# Mutations in a nanobody designed against a Flavonifractor plautii GHKL domain protein

## The target and its site

The target was a GHKL domain-containing protein from Flavonifractor plautii, and the sequence used may represent a single domain of it.

Target sequence: MFAFQFAKIIVPYQYPNELIDGGEFLNQLLYEECTELESEGFLVKQIPMFNSGYFCRLHIGDIRRSFDNIFSNLRKYADPKIPIVITEKEQQNQICVMIENYKSKQPLKTASHKIGLMTIQTLVEQNGGSVNIEHDITKFSIEILLPVMQVPDCNSDI

Starting binder, a 125-residue nanobody (VHH): QVQLVESGGGSVQAGGSLRLSCAASGKTSSLLLMGWFRQAPGKEREGVAALNIRLGITYYADSVKGRFTVSLDNAKNTVYLQMNSLKPEDTALYYCAADKYTSYNPFRPEIYDYWGQGTQVTVSA

A model of the two together, with the target as the first chain:
């Protein structure tokens, strides 16, 4: 915990991982991303995760960049007339966010789409998480899973 | 699998009050958001008030703040819209809406999957 006491006087990335409340972090991150997306005319529906106490060791910059990329893709490819659905849940010592959208009738097709998804996957996996992607002609779904620390289990193993 | 039935509409003189009711039936335990909308002839449907059921957060359009109050009776699965200090411009068909999801912008009709039939409110000068 001493790393947090020094964060305000050092350069970025000197502390590449932070122990944080993952539920509170994701709730705030999604609030920021969703309200901006809605201001641009998109529709968003969600079952937000309200519980605290799910502690995660994360590089905050990596996770924020992952979600920036997800939401950049939503702006490019999602049908703005059909609600984007976000589901937050806890599962087997993980927290997960699933984001579903319907594709635009005339989506932009760029090589950067596949590179963007690989970037998301790389950043999440570097933080011990995983990414599940499912899609067809009409729908796209991305699920981000982040591990929750088991503080009692870590202490009891020693 | 959720049905909504509005009641309590009618005619009233300006300055009067009405209370609208929206009775929900079916799988109501899954609902997280309730909204009231209105539509005057020749105008688009607009959000009036909404309630995030889980957090108890209420939302009001600027035109009705301080005059309208939304509330929930869990025992009756009924949402109320208390409308005070009514004005002729409040004349409209009022709809109850509900959804299984929440939203940061609950005044968008496209958010809601469940709708009532509407109840008429007429406010005479």
């Amino acid at each position: 915990m001493f790393a947090f006491q020094f964060a305000k006087i050092i350069v970025p990335y000197q502390y590449p991982n932070e122990l944080i409340d993952g539920g509170e972090f994701l709730n705030q991150l999604l609030y920021e991303e969703c309200t901006e997306l809605e201001s641009e005319g998109f529709l968003v529906k969600q079952i937000p995760m309200f519980n605290s106490g799910y502690f995660c060791r994360l590089h905050i910059g990596d996770i924020r960049r992952s979600f920036d990329n997800i939401f950049s893709n939503l702006r490019k490819y999602a049908d703005p007339k059909i609600p984007i659905v976000i589901t937050e849940k806890e599962q087997q010592n993980q927290i997960c966010v699933m984001i579903e959208n319907y594709k635009s009738k005339q989506p932009l097709k760029t090589a950067s789409h596949k590179i963007g998804l690989m970037t998301i996957q790389t950043l999440v996996e570097q933080n011990g998480g995983s990414v599940n992607i499912e899609h067809d002609i009409t729908k796209f779904s991305i699920e981000i899973l982040l591990p929750v620390m088991q503080v009692p289990d870590c202490n009891s193993d020693i | 699998q959720v049905q909504l039935v509005e009641s309590g509409g009618g005619s009233v003189q300006a300055g009067g009050s009405l209370r609208l009711s929206c009775a929900a039936s079916g799988k109501t335990s899954s609902l997280l958001l309730m909204g009231w909308f209105r539509q005057a002839p020749g105008k688009e449907r607009e959000g009036v008030a909404a309630l995030n059921i889980r957090l108890g957060i209420t939302y009001y359009a600027d035109s009705v703040k301080g005059r309208f109050t939304v509330s929930l009776d869990n025992a009756k699965n009924t949402v109320y819209l208390q409308m005070n200090s009514l004005k002729p411009e409040d004349t409209a068909l009022y709809y109850c809406a509900a959804d299984k999801y929440t939203s940061y912008n609950p005044f968008r009709p496209e958010i809601y999957d469940y709708w009532g039939q509407g109840t008429q409110v007429t406010v005479s000068a």

Residues are numbered sequentially along each chain, not by an antibody numbering scheme. All structures and binding effects described here were computed, and would need to be confirmed by experiment.

The site centred on a target strand running from L43 to I47. Around it lay a helical surface (N27, Y31, C34, T35 and E38), another strand (V85 to T87) and the loop residues P48, F50, K81 and P83. The starting binder met this surface mainly through its CDR3 loop, while CDR2 reached the target's F50. Each mutant was made from the running best, initially the starting binder, and compared with it.

## CDR3 along the central strand

With D113→K in CDR3, the binder was predicted to bind the target less tightly. The aspartate had formed a salt bridge with the target's K45, whereas the mutant could not be placed on the target with confidence. Reversing the charge probably replaced an attraction with repulsion between lysines. The mutation was not kept.

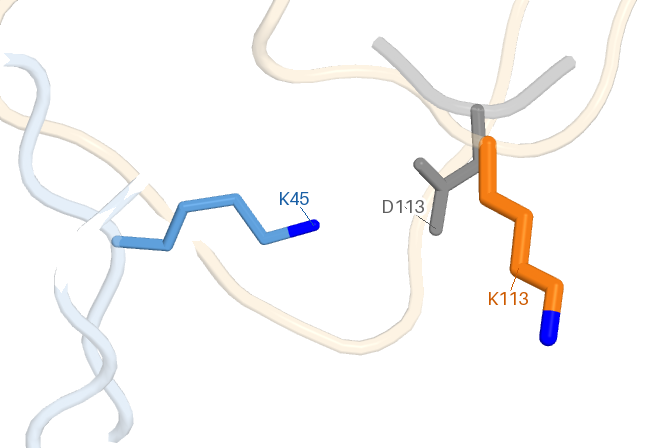
D113→K beside target K45, with the old side chain in gray, the new one in orange and target residues in blue, as in all close-ups. Throughout, dashed lines are the polar contacts of just the one model drawn; the text goes by what most predictions agree on, which may be fewer bonds.

The E110→Y form of the binder gripped the target less tightly in the prediction. This CDR3 glutamate had rested against the target's L43, a contact that its methylene groups can supply despite the charged tip. Tyrosine might seem a natural partner for leucine, but the mutant had no reliable bound structure. The ring may have been too bulky, although the contacts did not establish a cause. E110 was retained.

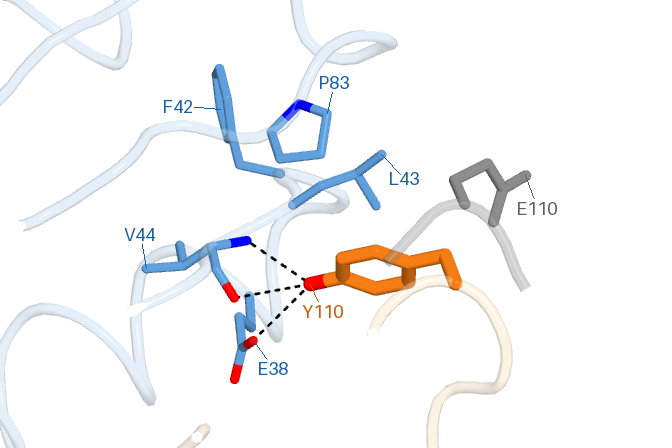
E110→Y with target residues E38, F42, L43, V44 and P83.

D99→R was predicted to be strongly detrimental to binding, relative to the running best. Like D113, this CDR3 aspartate had formed a salt bridge with the target's K45, and with arginine the binding mode became uncertain. A long, positive side chain would both remove that pairing and bring like charges together. The starting binder remained the running best.

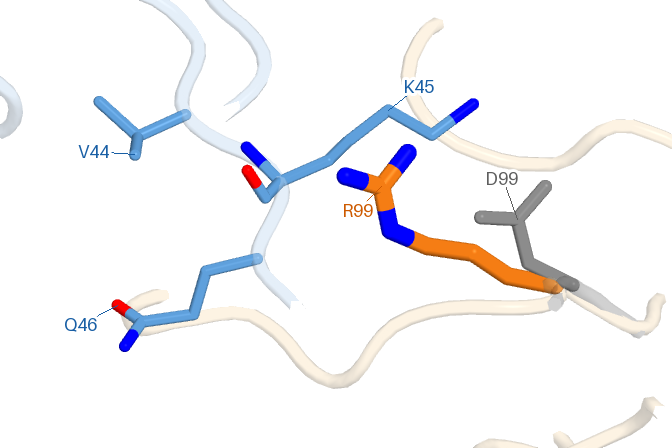
D99→R, laid onto the earlier design's pose, with target V44, K45 and Q46.

## The helix face and the F50 loop

For N105→Y, the predicted direction of binding was upward. The CDR3 asparagine had only grazed the target's E38, whereas the tyrosine lay against it. Elsewhere, the binder's D99 gained close packing with target K45 in addition to its salt bridge. The larger ring plausibly covered helix surface that asparagine could hardly reach. This mutant became the running best.

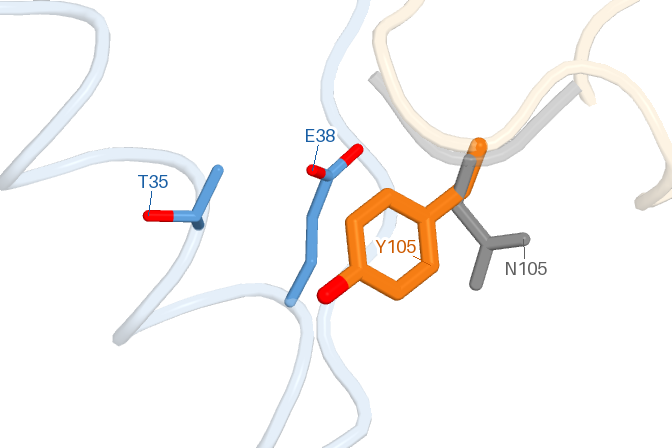
N105→Y with target T35 and E38.

Against the running best, R54→Y was predicted to leave binding about unchanged. Arginine at this CDR2 position had leaned on the target's F50, and tyrosine did the same. Both a guanidinium group and an aromatic ring offer a flat surface to phenylalanine, which may explain the tolerance. R54 stayed in place.

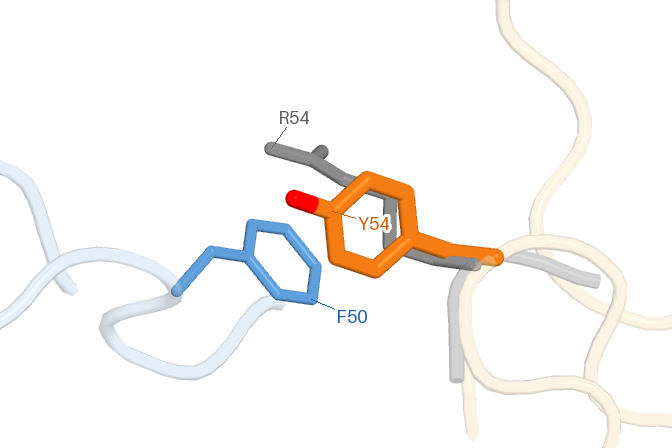
R54→Y beside target F50.

With S103→Y, the binder was expected to bind the target far less tightly. In the running best, this CDR3 serine had made a hydrogen bond to the backbone of the target's V44. No dependable complex emerged for the mutant. Tyrosine also carries a hydroxyl, but holds it much farther from the main chain, so it probably could not reproduce that short-range bond. The mutation was discarded.

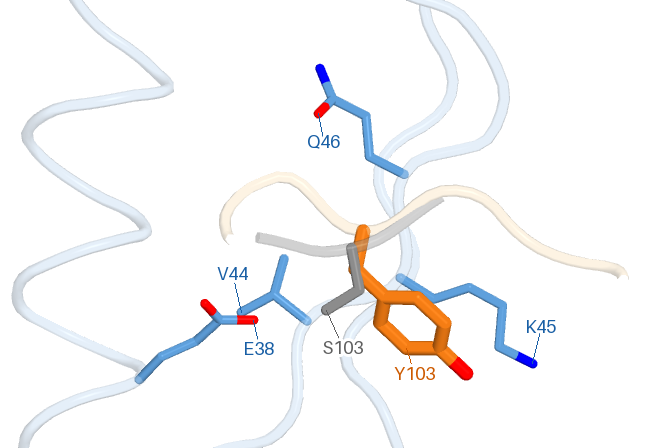
S103→Y with target E38, V44, K45 and Q46.

## The surroundings of K45 and L43

The form carrying D99→N and D113→I had a much weaker predicted grip on the target. Each aspartate had been paired with the target's K45, and D99 had also nestled against it. The mutant lacked a well-defined position on the target. Since neither replacement is positive, the result suggested that losing the negative charges was costly even without added repulsion. The share of each mutation could not be separated, and neither was kept.

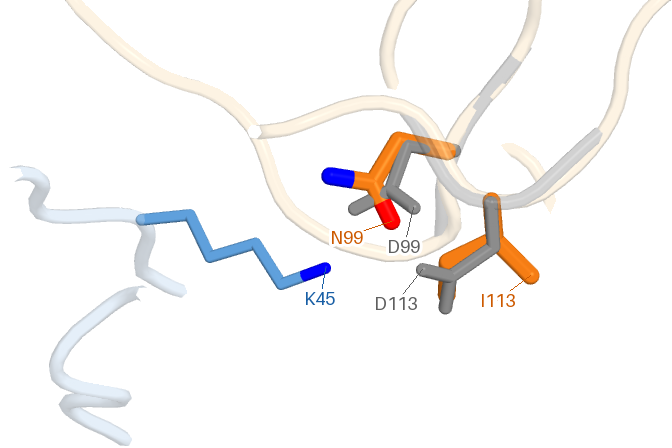
D99→N and D113→I, laid onto the earlier design's pose, around target K45.

Together, E110→Y and D113→W were predicted to be highly detrimental relative to the running best. The binder's E110 had contacted target L43 and its D113 had formed a salt bridge with K45, but the mutant's placement was unreliable. The aromatic rings added bulk while removing acidic groups near the lysine. This agreed with the earlier single mutants at these positions, though it did not isolate the effect of tryptophan. The pair was dropped.

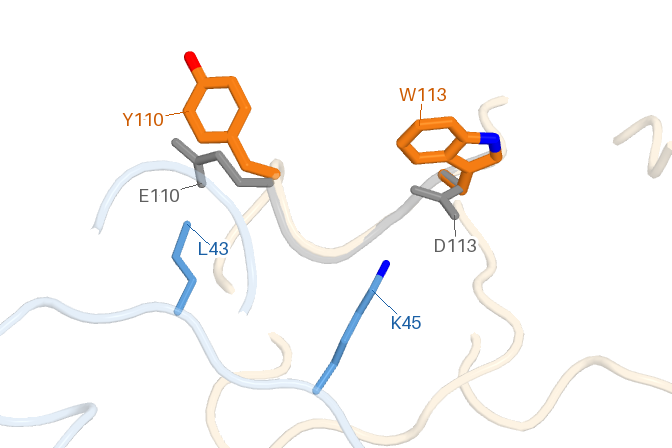
E110→Y and D113→W, laid onto the earlier design's pose, with target L43 and K45.

## CDR3 across the strands and helix

For Y101→R, predicted binding moved sharply downward. The CDR3 tyrosine had spread across the target's K45, Q46, I47 and V85, spanning neighbouring strands. With arginine, the model could not settle on a bound arrangement. A flexible, charged side chain probably substituted poorly for a flat ring over the nonpolar I47 and V85. Y101 was retained.

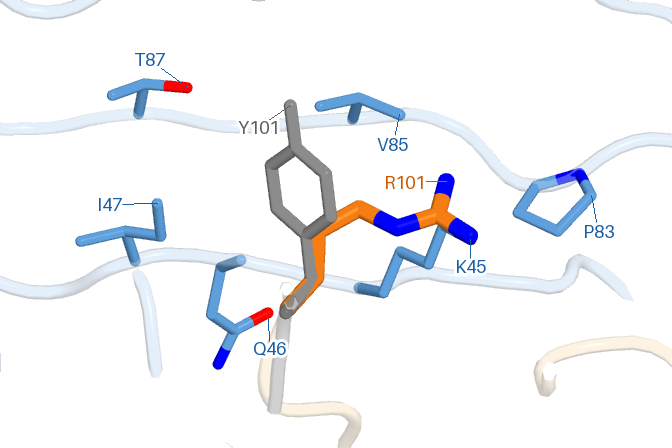
Y101→R, laid onto the earlier design's pose, with target K45, Q46, I47, P83, V85 and T87.

Against the running best, Y104→D was predicted to yield a far poorer binder. This CDR3 tyrosine had lain against Y31, C34 and T35 of the target helix, and had both touched and hydrogen-bonded to Q46 on the strand. The mutant gave no trustworthy complex. Aspartate is too short to cover the same surface and is costly to bury, which may account for the loss. The mutation was not adopted.

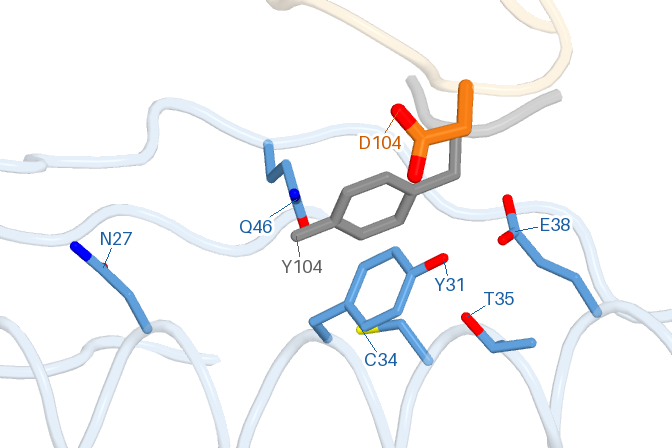
Y104→D with target N27, Y31, C34, T35, E38 and Q46.

## The rim and centre of the interface

With L55→G in CDR2 and K100→E in CDR3, the binder was predicted to bind the target more tightly. L55 had touched the target's F50 in the starting design, but had no consistent contact in the running best, and neither did glycine. Lysine and glutamate at position 100 each only brushed the target's I47. Direct contacts therefore did not explain the gain. Altered loop flexibility or a more negative charge near target K45 may have contributed, but neither mutation was tested alone. Both were carried forward in the new running best.

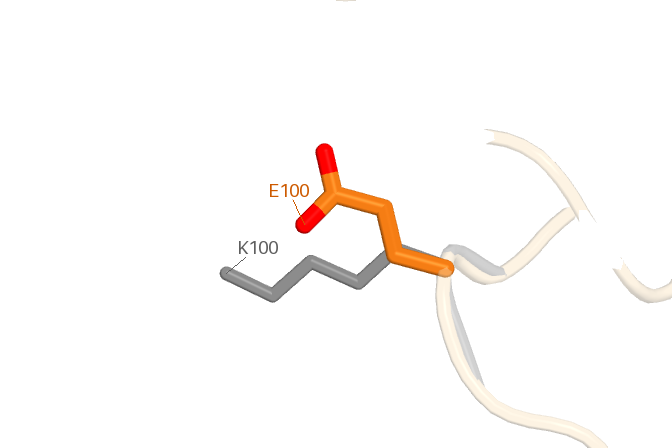
K100→E, with no target residue close enough to be drawn.

The form carrying Y101→R and Y104→M gripped the target far less tightly in the model. The binder's Y101 had covered target K45, Q46, I47 and V85, while Y104 at this stage lay against Y31 and Q46. With both rings gone, the binder had no clear placement. Y101→R had already been very unfavorable alone, so the result said little about whether methionine could serve at 104. The running best was unchanged.

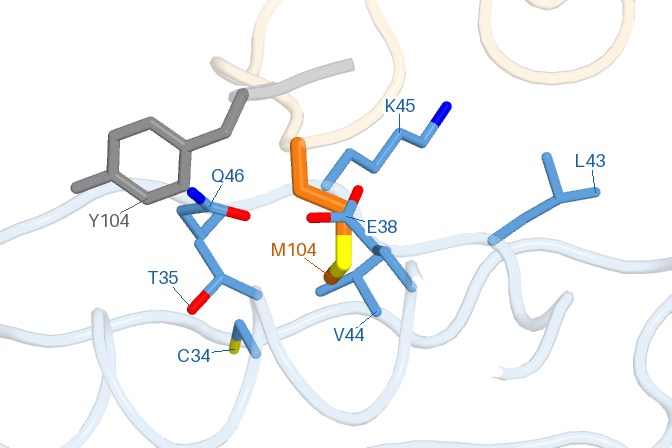
Y104→M from the double mutant, laid onto the earlier design's pose, with target C34, T35, E38 and L43 to Q46.

R108→P was computed to be beneficial for binding, relative to the running best. Arginine at this CDR3 position had rested on the target's L43, and proline kept that contact. Elsewhere, the binder's S103 gained packing against target K45 and Y104 regained C34, while I111 lost its contact with L43. Proline offers leucine a compact nonpolar ring and restricts the backbone, so it may have steadied the loop in a slightly different fit. This mutant became the running best.

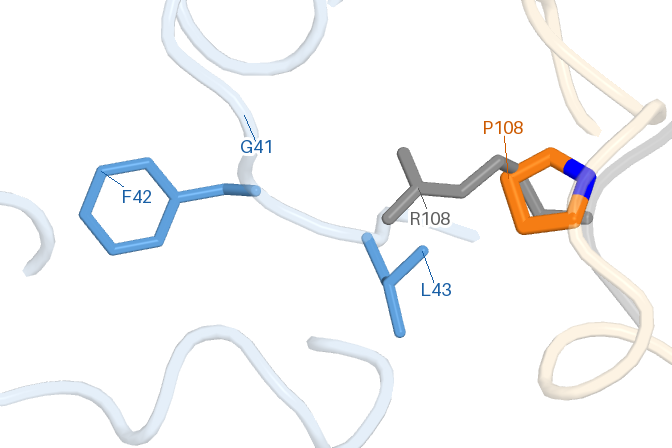
R108→P with target G41, F42 and L43.

For Y101→E with I111→A, the predicted trend in binding was steeply downward. The binder's Y101 had again covered target K45, Q46, I47 and V85, and I111 had lain against K45 while hydrogen-bonding to it through its own backbone. The mutant's bound structure was uncertain. Alanine could in principle keep the backbone bond, but both mutations removed nonpolar surface, and an extra acid near K45 apparently did not compensate. Their effects were not separated, and neither was kept.

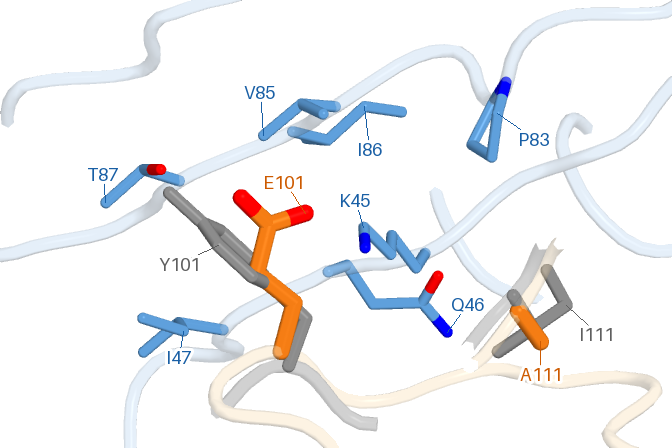
Y101→E and I111→A, laid onto the earlier design's pose, with target K45, Q46, I47, P83 and V85 to T87.

Against the running best, S103→G was predicted to make a much poorer binder. The serine had been hydrogen-bonded to the target's E38 and the backbone of V44, and had sat against K45. The glycine mutant could not be positioned reliably. Since a larger residue and a smaller one were both very unfavorable, this position seemed to need a hydroxyl held close to the main chain. S103 was retained.

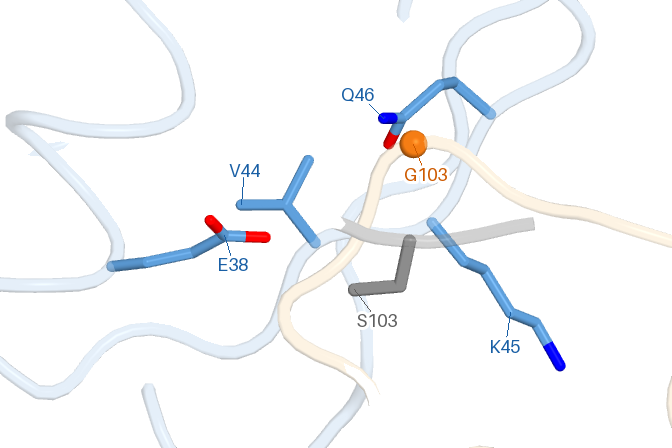
S103→G, laid onto the earlier design's pose, with target E38, V44, K45 and Q46.

## The complete interface

The best design overall carried L55→G, K100→E, N105→Y and R108→P. Its predicted binding was far better than that of the starting binder, and its interface was modelled with confidence.

Final sequence: QVQLVESGGGSVQAGGSLRLSCAASGKTSSLLLMGWFRQAPGKEREGVAALNIRGGITYYADSVKGRFTVSLDNAKNTVYLQMNSLKPEDTALYYCAADEYTSYYPFPPEIYDYWGQGTQVTVSA

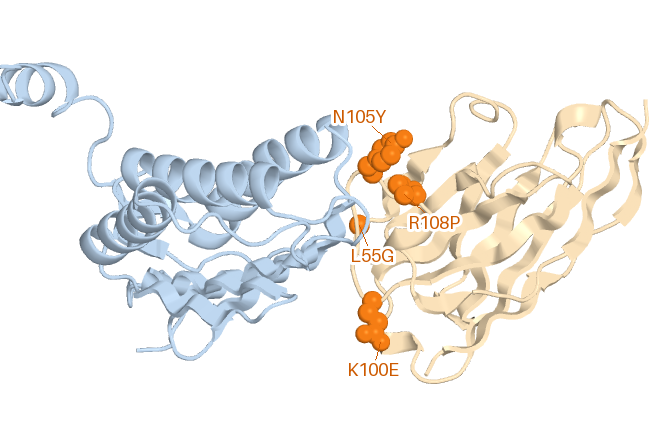
The final complex, with the target in pale blue, the binder in pale orange and side chains that differ from the start as orange spheres.

The predictions favored a binder whose CDR3 followed the target's L43 to I47 strand and surrounded K45 with the acidic D99 and D113. They favored an aromatic ring at 101 over target I47 and V85, another at 104 between the helix and Q46, and a small hydroxyl side chain at 103 reaching E38 and the V44 backbone. The binder's T102 and I111 added backbone hydrogen bonds to Q46 and K45, though neither was mutated alone.

Toward the edges, the models preferred tyrosine at 105 against target E38, and proline at 108 with glutamate at 110 against L43. The binder's L32, in CDR1, lay against I47 and F50, and position 54 met F50 about equally well with arginine or tyrosine. G55 and E100 were favored only as a pair. The changes to avoid, on these predictions, were reversing or jointly removing the negative charges beside K45, putting charged residues in place of the tyrosines at 101 or 104, introducing tyrosine at 110, and either enlarging or removing the side chain at 103.